Interviewer: The target is a gamma-glutamylcyclotransferase family protein from Opitutaceae, with this sequence: MTRLFVYGTLKRGCKNHHHIAGQTYLGEARTAGGYRLYDLGDYPGMVAAPDDRDGVTGELWEVDDRALTHLDDFEGVNEGLYLRAPINLVNTTASETASAHTYLYARATAGCAVIGTTWTE

The starting design is a 73-residue minibinder: QPPTKEEAVAIVRDEYRAIIRSMLERRNPNVEERFQEAYAFLLELLEEAAEQHSDPEAIFRYVWGRLRNFLSQ

Folding the sequences together gives this model.
């Protein structure tokens, strides 16, 4: 089981949620500072941004190995679209944050608009 | 110097040709029929993207937003 922070179209009520819907929802979550959210045109990408202070809102899920493999494939991890990486979360129990991961956008974001803290659909 | 729109489309087309092959081979060993369908869709998306964008990365992002679910099926 892997704890996965999702902040974009995989969230409940968002257009790609069906890829994670069979897994265990753990609750709302927020990253520590050091991350920035970009609008990539109908979907978002989060990147490391050491100068950003506000954090990114999202959801924490617990996913099994089969679901994680499917999600990595959907996010194009092997093709360099997103990178699955550890993430620092705030305002969760220590056990909930011990090994949390997320999908960071792995391509250029020059010219993309910054979203504040939250992707909405 | 930035590429022309035609050069940007060609760069993105060639990159996606490799991406589509990689994803389909990982997901399904009988890839060739699915590849032809996905590649035809890619060409349509590139034409649409080029109406709105001339930068290779903007074209790439436009295509990904529309292609990713097609490839998941």
């Amino acid at each position: 089981m892997t704890r996965l922070f999702v902040y974009g179209t995989l969230k409940r009520g968002c257009k790609n949620h069906h890829h994670i819907a069979g897994q265990t929802y753990l609750g709302e979550a927020r990253t520590a500072g050091g991350y920035r959210l970009y609008d990539l045109g109908d979907y978002p990408g989060m990147v490391a941004a050491p100068d950003d202070r506000d954090g990114v809102t999202g959801e924490l899920w617990e996913v099994d190995d089969r679901a994680l493999t499917h999600l990595d494939d959907f996010e194009g991890v092997n093709e360099g679209l997103y990178l699955r990486a550890p993430i620092n979360l705030v305002n969760t129990t220590a056990s909930e944050t011990a090994s949390a991961h997320t999908y960071l956008y792995a391509r250029a974001t020059a010219g993309c608009a910054v979203i504040g803290t939250t992707w909405t659909e | 110097q930035p590429p022309t729109k035609e050069e940007a489309v060609a760069i993105v087309r060639d990159e996606y040709r490799a991406i589509i092959r990689s994803m389909l081979e990982r997901r399904n060993p009988n890839v060739e029929e699915r590849f032809q369908e996905a590649y035809a869709f890619l060409l349509e998306l590139l034409e649409e993207a080029a109406e709105q964008h001339s930068d290779p990365e903007a074209i790439f992002r436009y295509v990904w937003g529309r292609l990713r679910n097609f490839l998941s099926q």

How does it sit on the target?

Designer: It uses helices 1 and 3. Helix 1 lies against the target's acidic Asp73 and Glu79. Helix 3 sets Trp64 against the target's Tyr43, Gly76 and Leu81, with charged side chains on either side. Every structure and effect here is computed from a predicted interface, not measured.

Interviewer: What does the binder edit Met23→Ile do?

Designer: It is predicted to stabilize the complex, and this variant becomes the running best. Both side chains rest against the target's Glu79 from helix 1, so the contacts don't explain the gain.

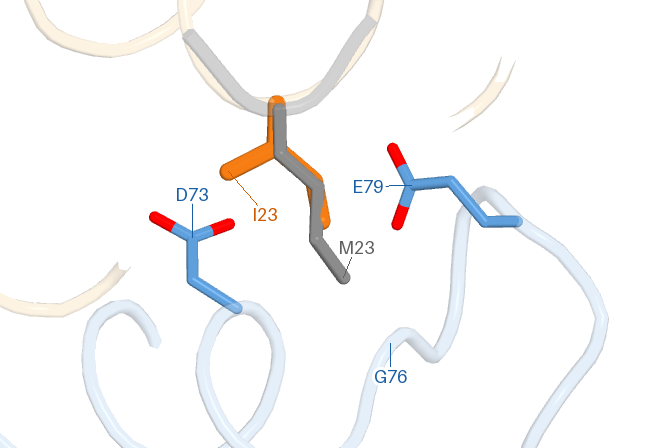
Met23→Ile near the target's Asp73, Gly76 and Glu79, with the old side chain gray, the new one orange and target residues blue. In every panel, a dashed line is a polar contact in that particular model; only those that persist from model to model count as bonds in the text.

Interviewer: And Ile23→Arg at the same spot?

Designer: That is predicted to diminish binding, so isoleucine stays. Arginine forms salt bridges with the target's Asp73 and Glu79 and hydrogen-bonds to the Asp73 backbone. But binder Ser22 loses its hold on Glu79, and binder Arg26 leaves the target's Asn78. The new pairings may cost more in disturbed neighbors than they return.

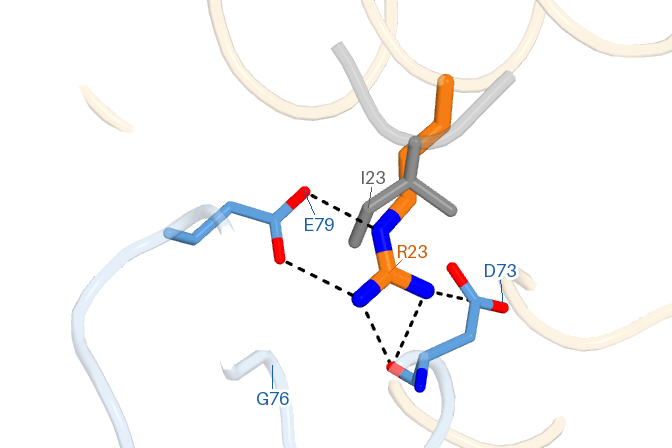
Ile23→Arg beside the target's Asp73, Gly76 and Glu79.

Interviewer: What about Arg66→Asn in helix 3?

Designer: Predicted binding is about the same, and the edit isn't kept. Arginine pairs with the target's Asp42, while asparagine finds no lasting partner, which suggests that this salt bridge adds little.

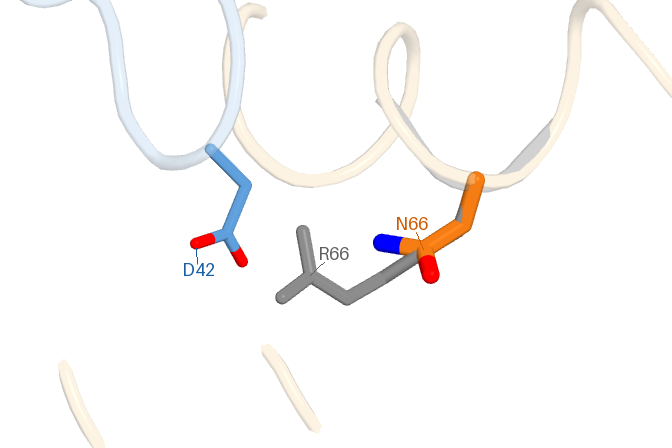
Arg66→Asn with the target's Asp42.

Interviewer: Suppose Glu57→Gln, Phe60→Leu, Arg61→Tyr and Asn69→Gly come together.

Designer: They are predicted to destabilize the complex severely, and the running best stands. In it, Glu57 and Phe60 meet the target's Arg107, Arg61 hydrogen-bonds with the target's Tyr43 and Ala108, and Asn69 with the target's Asn16 and His19. The variant has no reliable placement, so its contacts are unknown. Lost charges and a helix-loosening glycine could both contribute, but no single edit can be blamed.

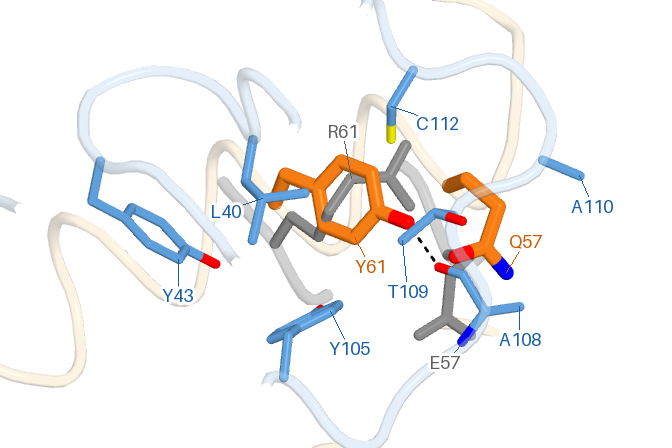
Arg61→Tyr and Glu57→Gln among target residues including Leu40, Tyr43, Tyr105 and Ala108.

Interviewer: How does Glu57→Thr fare alone?

Designer: It is predicted to diminish binding, so glutamate remains. Glu57, on helix 3, lies against the target's Arg107 and Ala108 and forms a salt bridge with that arginine. Threonine only grazes Ala108, probably lacking the reach and charge to do more.

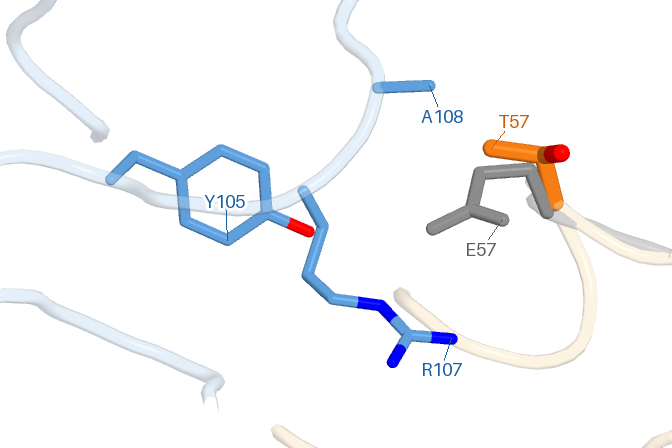
Glu57→Thr near the target's Tyr105, Arg107 and Ala108.

Interviewer: What happens with Asn28→Ser and Asp55→Glu?

Designer: The pair is predicted to boost binding, and both join the running best. They sit in binder loops, with no persistent target contact before or after. An effect on loop shape is possible, but the contacts offer no explanation and don't say which edit matters.

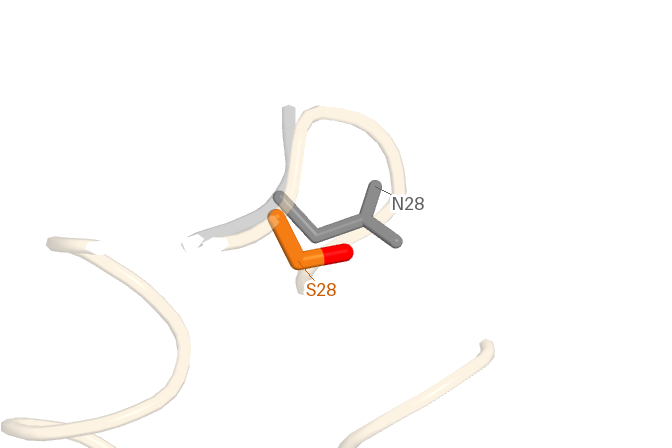
Asn28→Ser, with no target residue close enough to be drawn.

Interviewer: And Asn69→Val?

Designer: The complex is predicted to be about as stable as before, so asparagine stays. Its hydrogen bonds from helix 3 to the target's Asn16 and His19 give way to faint contact with Asn16 and Phe74, while binder Ser72 settles against that phenylalanine. The loss and gain may cancel.

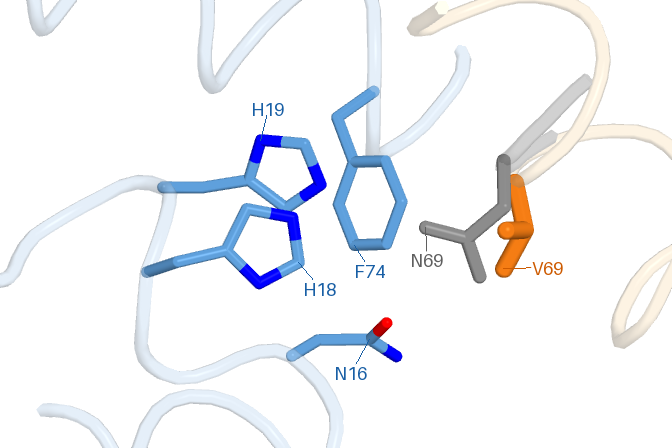
Asn69→Val with the target's Asn16, His18, His19 and Phe74.

Interviewer: What if Asn69→Val comes with Tyr16→Phe, Arg27→Thr and Phe60→Leu?

Designer: This combination is predicted to stabilize the complex, and all four are carried forward. On helix 1, position 16 has no steady target partner either way. Thr27 still touches the target's Asp73, but gives up arginine's salt bridge to it and a hydrogen bond to the target's His70. On helix 3, Leu60 keeps contact with the target's Arg107 but not Leu81, and Val69 repeats its earlier trade, with binder Ser72 again reaching the target's Phe74. These contacts don't clearly account for the gain, and no edit can take sole credit.

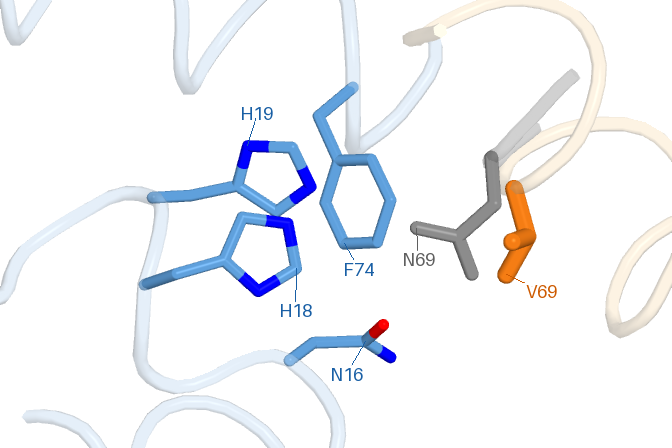
Asn69→Val in the combined variant, near the target's Asn16, His18, His19 and Phe74.

Interviewer: How about Glu15→Arg, Ile23→Lys, Leu60→Met and Val69→Pro?

Designer: Together they are predicted to diminish binding sharply, and none is kept. Glu15, on helix 1, pairs with the target's Arg107, whereas Arg15 puts a like charge beside it, despite a hydrogen bond to the target's Glu79 backbone. Lys23 bridges to the target's Asp73, but binder Ser22 and Arg26 lose the same contacts as with Arg23. Met60 stays against the target's Arg107, and Pro69 loses valine's faint contacts. Repulsion, disturbed neighbors and proline's strain on a helix are all plausible causes.

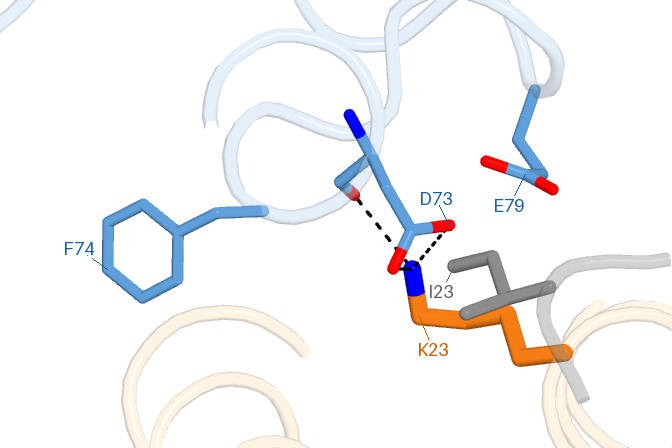
Ile23→Lys beside the target's Asp73, Phe74 and Glu79.

Interviewer: What does Ser22→Ala do?

Designer: It leaves predicted binding essentially unchanged, and serine stays. Alanine has no hydroxyl to hydrogen-bond with the target's Glu79 and only brushes it. That bond seems dispensable, so its loss alone probably doesn't explain the Arg23 and Lys23 variants.

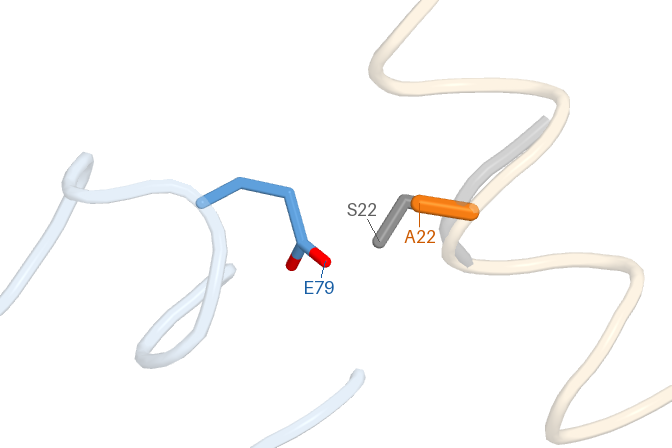
Ser22→Ala with the target's Glu79.

Interviewer: And Arg68→Phe?

Designer: That edit is predicted to destabilize the complex greatly, so arginine is retained. From helix 3, Arg68 lies against the target's Phe74 and forms a salt bridge with Glu75. With phenylalanine, the binder's position becomes uncertain. The site likely needs a flexible chain with a positive tip, which a rigid, neutral ring cannot imitate.

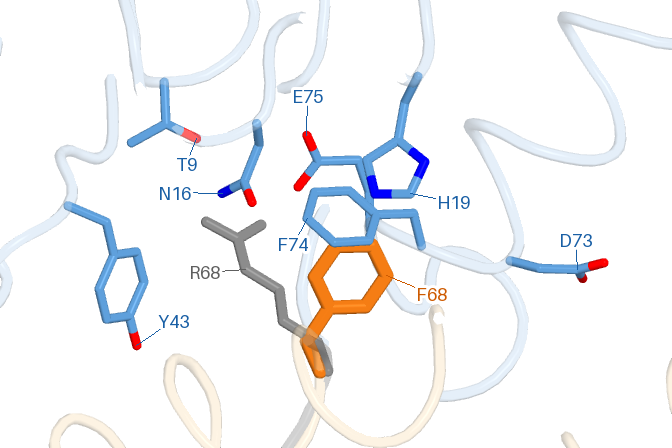
Arg68→Phe laid onto the earlier design's pose, among target residues including Tyr43, Phe74 and Glu75.

Interviewer: What about Arg61→Ser with Arg66→Met?

Designer: They are predicted to diminish binding steeply, and both are dropped. Arg61 rests on the target's Leu40, Tyr105 and Cys112, with backbone hydrogen bonds involving Tyr43 and Ala108, while Arg66 pairs with the target's Asp42. The variant cannot be placed with confidence. Since position 66 tolerates asparagine, shortening Arg61 is the likelier cause, though that edit is not isolated.

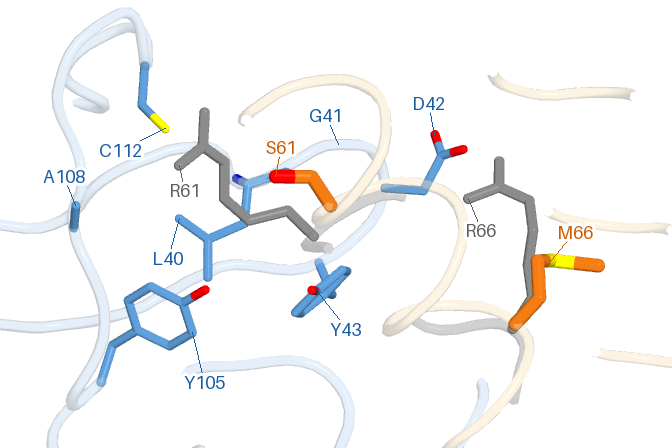
Arg61→Ser and Arg66→Met laid onto the earlier design's pose, near target residues including Leu40, Asp42, Tyr43 and Ala108.

Interviewer: How do Glu57→Asp and Val69→Leu turn out?

Designer: Predicted stability hardly moves, and the running best holds. Asp57 touches the target's Ala108 but loses the salt bridge to Arg107. Leu69 sits more fully on the target's Phe74 than valine does, and binder Ile19 gains contact with the target's Leu81. Added nonpolar contact may offset the shorter acid's loss.

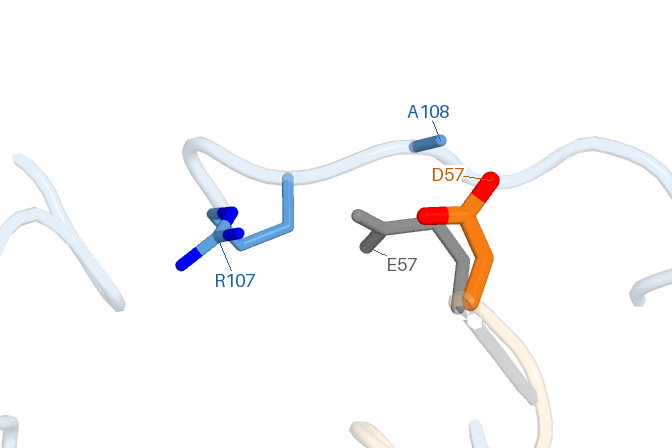
Glu57→Asp beside the target's Arg107 and Ala108.

Interviewer: And Arg26→Asn with Thr27→His?

Designer: These helix 1 edits are predicted to destabilize the complex markedly, so neither is adopted. Arg26 bridges the target's Asp73 and Glu79 and touches Asn78, and asparagine keeps none of that. His27 retains threonine's contact with the target's Asp73 and adds a hydrogen bond. I suspect the lost positive charge at this acidic patch, although histidine may contribute.

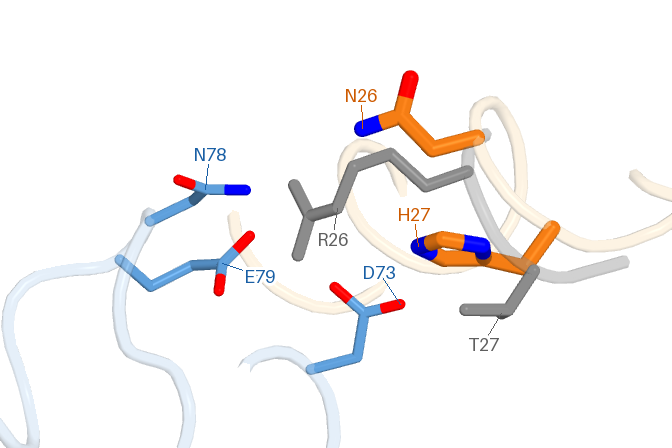
Arg26→Asn and Thr27→His with the target's Asp73, Asn78 and Glu79.

Interviewer: What comes of Ser22→Tyr and Trp64→Met?

Designer: The pair is predicted to diminish binding drastically and is set aside. In the running best, Ser22 hydrogen-bonds to the target's Glu79, and Trp64 spreads across the target's Tyr43, Glu75, Gly76 and Leu81. No trustworthy arrangement emerges for the variant. Methionine may fail to cover what the broad ring covers, tyrosine may crowd serine's place, or both.

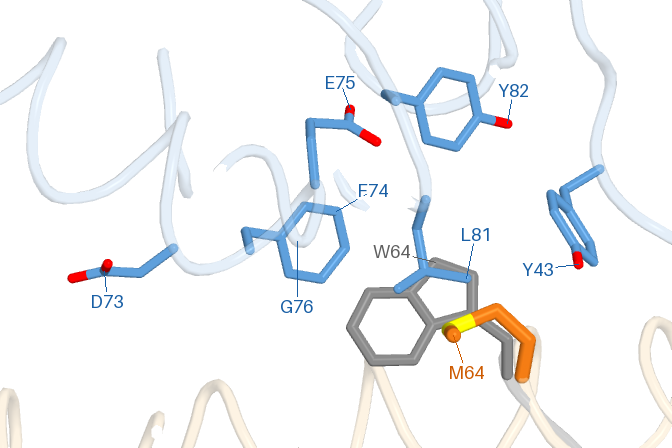
Trp64→Met laid onto the earlier design's pose, among target residues including Tyr43, Glu75, Gly76 and Leu81.

Interviewer: What about Tyr62→Phe and Ser72→Ala?

Designer: Binding is predicted to stay level, and neither helix 3 edit is kept. Position 62 makes no lasting target contact with either ring. Alanine meets the target's Phe74 as serine does, suggesting that the hydroxyl is unnecessary there.

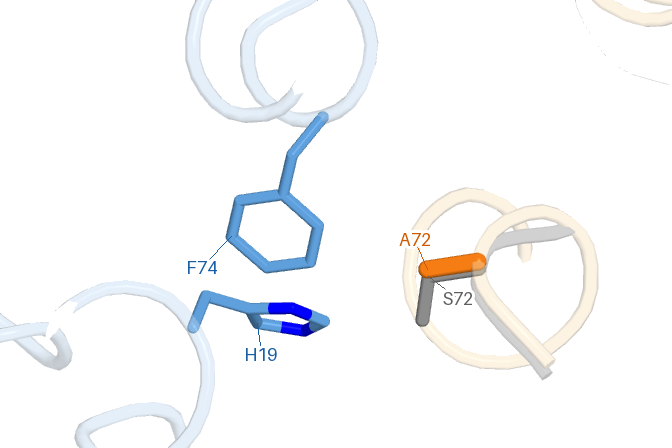
Ser72→Ala near the target's His19 and Phe74.

Interviewer: And Ser72→Ala with Val31→Pro?

Designer: There is no appreciable change in predicted stability, so the running best remains. Ala72 again preserves the contact with the target's Phe74, and position 31 has no steady target partner before or after. It lies near the start of helix 2, where proline is often easier to accommodate.

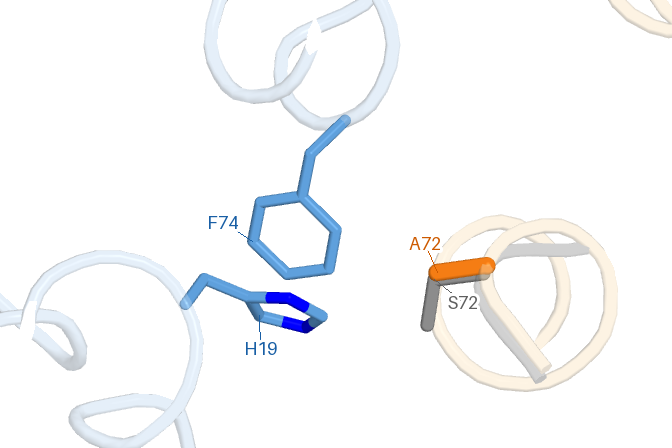
Ser72→Ala in this variant, with the target's His19 and Phe74.

Interviewer: What does Leu60→Ile do?

Designer: It is predicted to leave binding much as it is, and leucine stays. Leucine leans on the target's Arg107, while isoleucine skims Leu81, Tyr105 and Arg107. The exact shape of this nonpolar side chain appears to matter little.

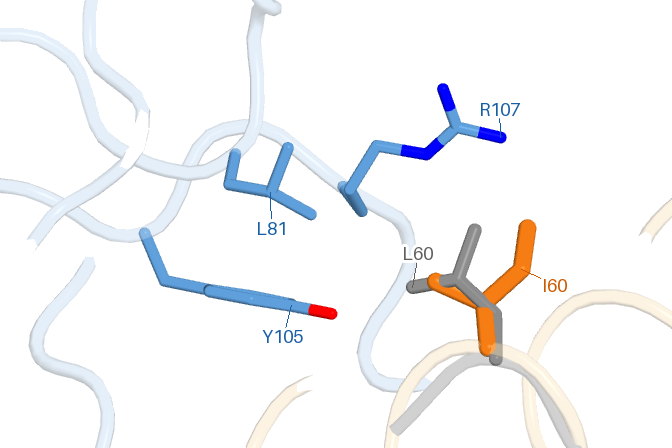
Leu60→Ile beside the target's Leu81, Tyr105 and Arg107.

Interviewer: Which design is best overall?

Designer: The one carrying Tyr16→Phe, Met23→Ile, Arg27→Thr, Asn28→Ser, Asp55→Glu, Phe60→Leu and Asn69→Val. Together, these edits are predicted to boost binding greatly over the start, with a confidently modelled interface.

Its sequence is: QPPTKEEAVAIVRDEFRAIIRSILERTSPNVEERFQEAYAFLLELLEEAAEQHSEPEAILRYVWGRLRVFLSQ

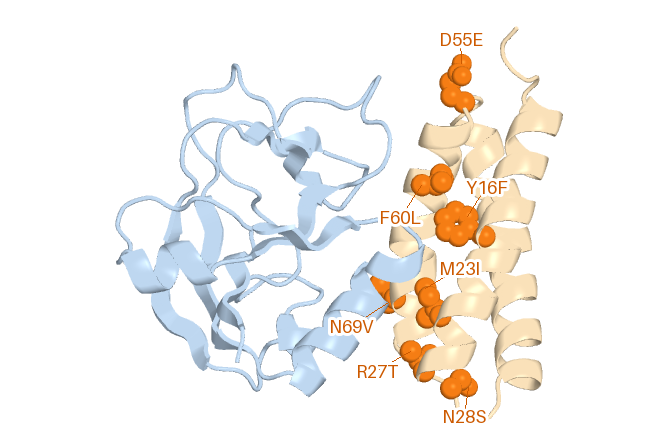
The whole final complex, with the target pale blue, the binder pale orange and side chains that differ from the start as orange spheres.

Interviewer: So what does this target want from a binder?

Designer: The predictions favor long, charged side chains around a broad aromatic one. On helix 3, single edits support Arg68 against the target's Phe74 and Glu75, and Glu57 reaching the target's Arg107. Combined edits point less directly to Arg61 along the target's loops and Trp64 over the target's Tyr43 and Leu81. On helix 1, they likewise suggest Arg26 between the target's Asp73 and Glu79, and Glu15 opposite the target's Arg107. Binder position 23 favors isoleucine over methionine or arginine, while positions 22, 60, 66, 69 and 72 tolerate some substitutions.

The predictions argue against a neutral ring at binder position 68, a short neutral residue at 57 and added positive charge at 23. More tentatively, they disfavor shrinking 26, 61 or 64, or placing a like charge beside the target's Arg107. An extra salt bridge need not boost predicted binding, so each contact is best judged along with what happens to its neighbors.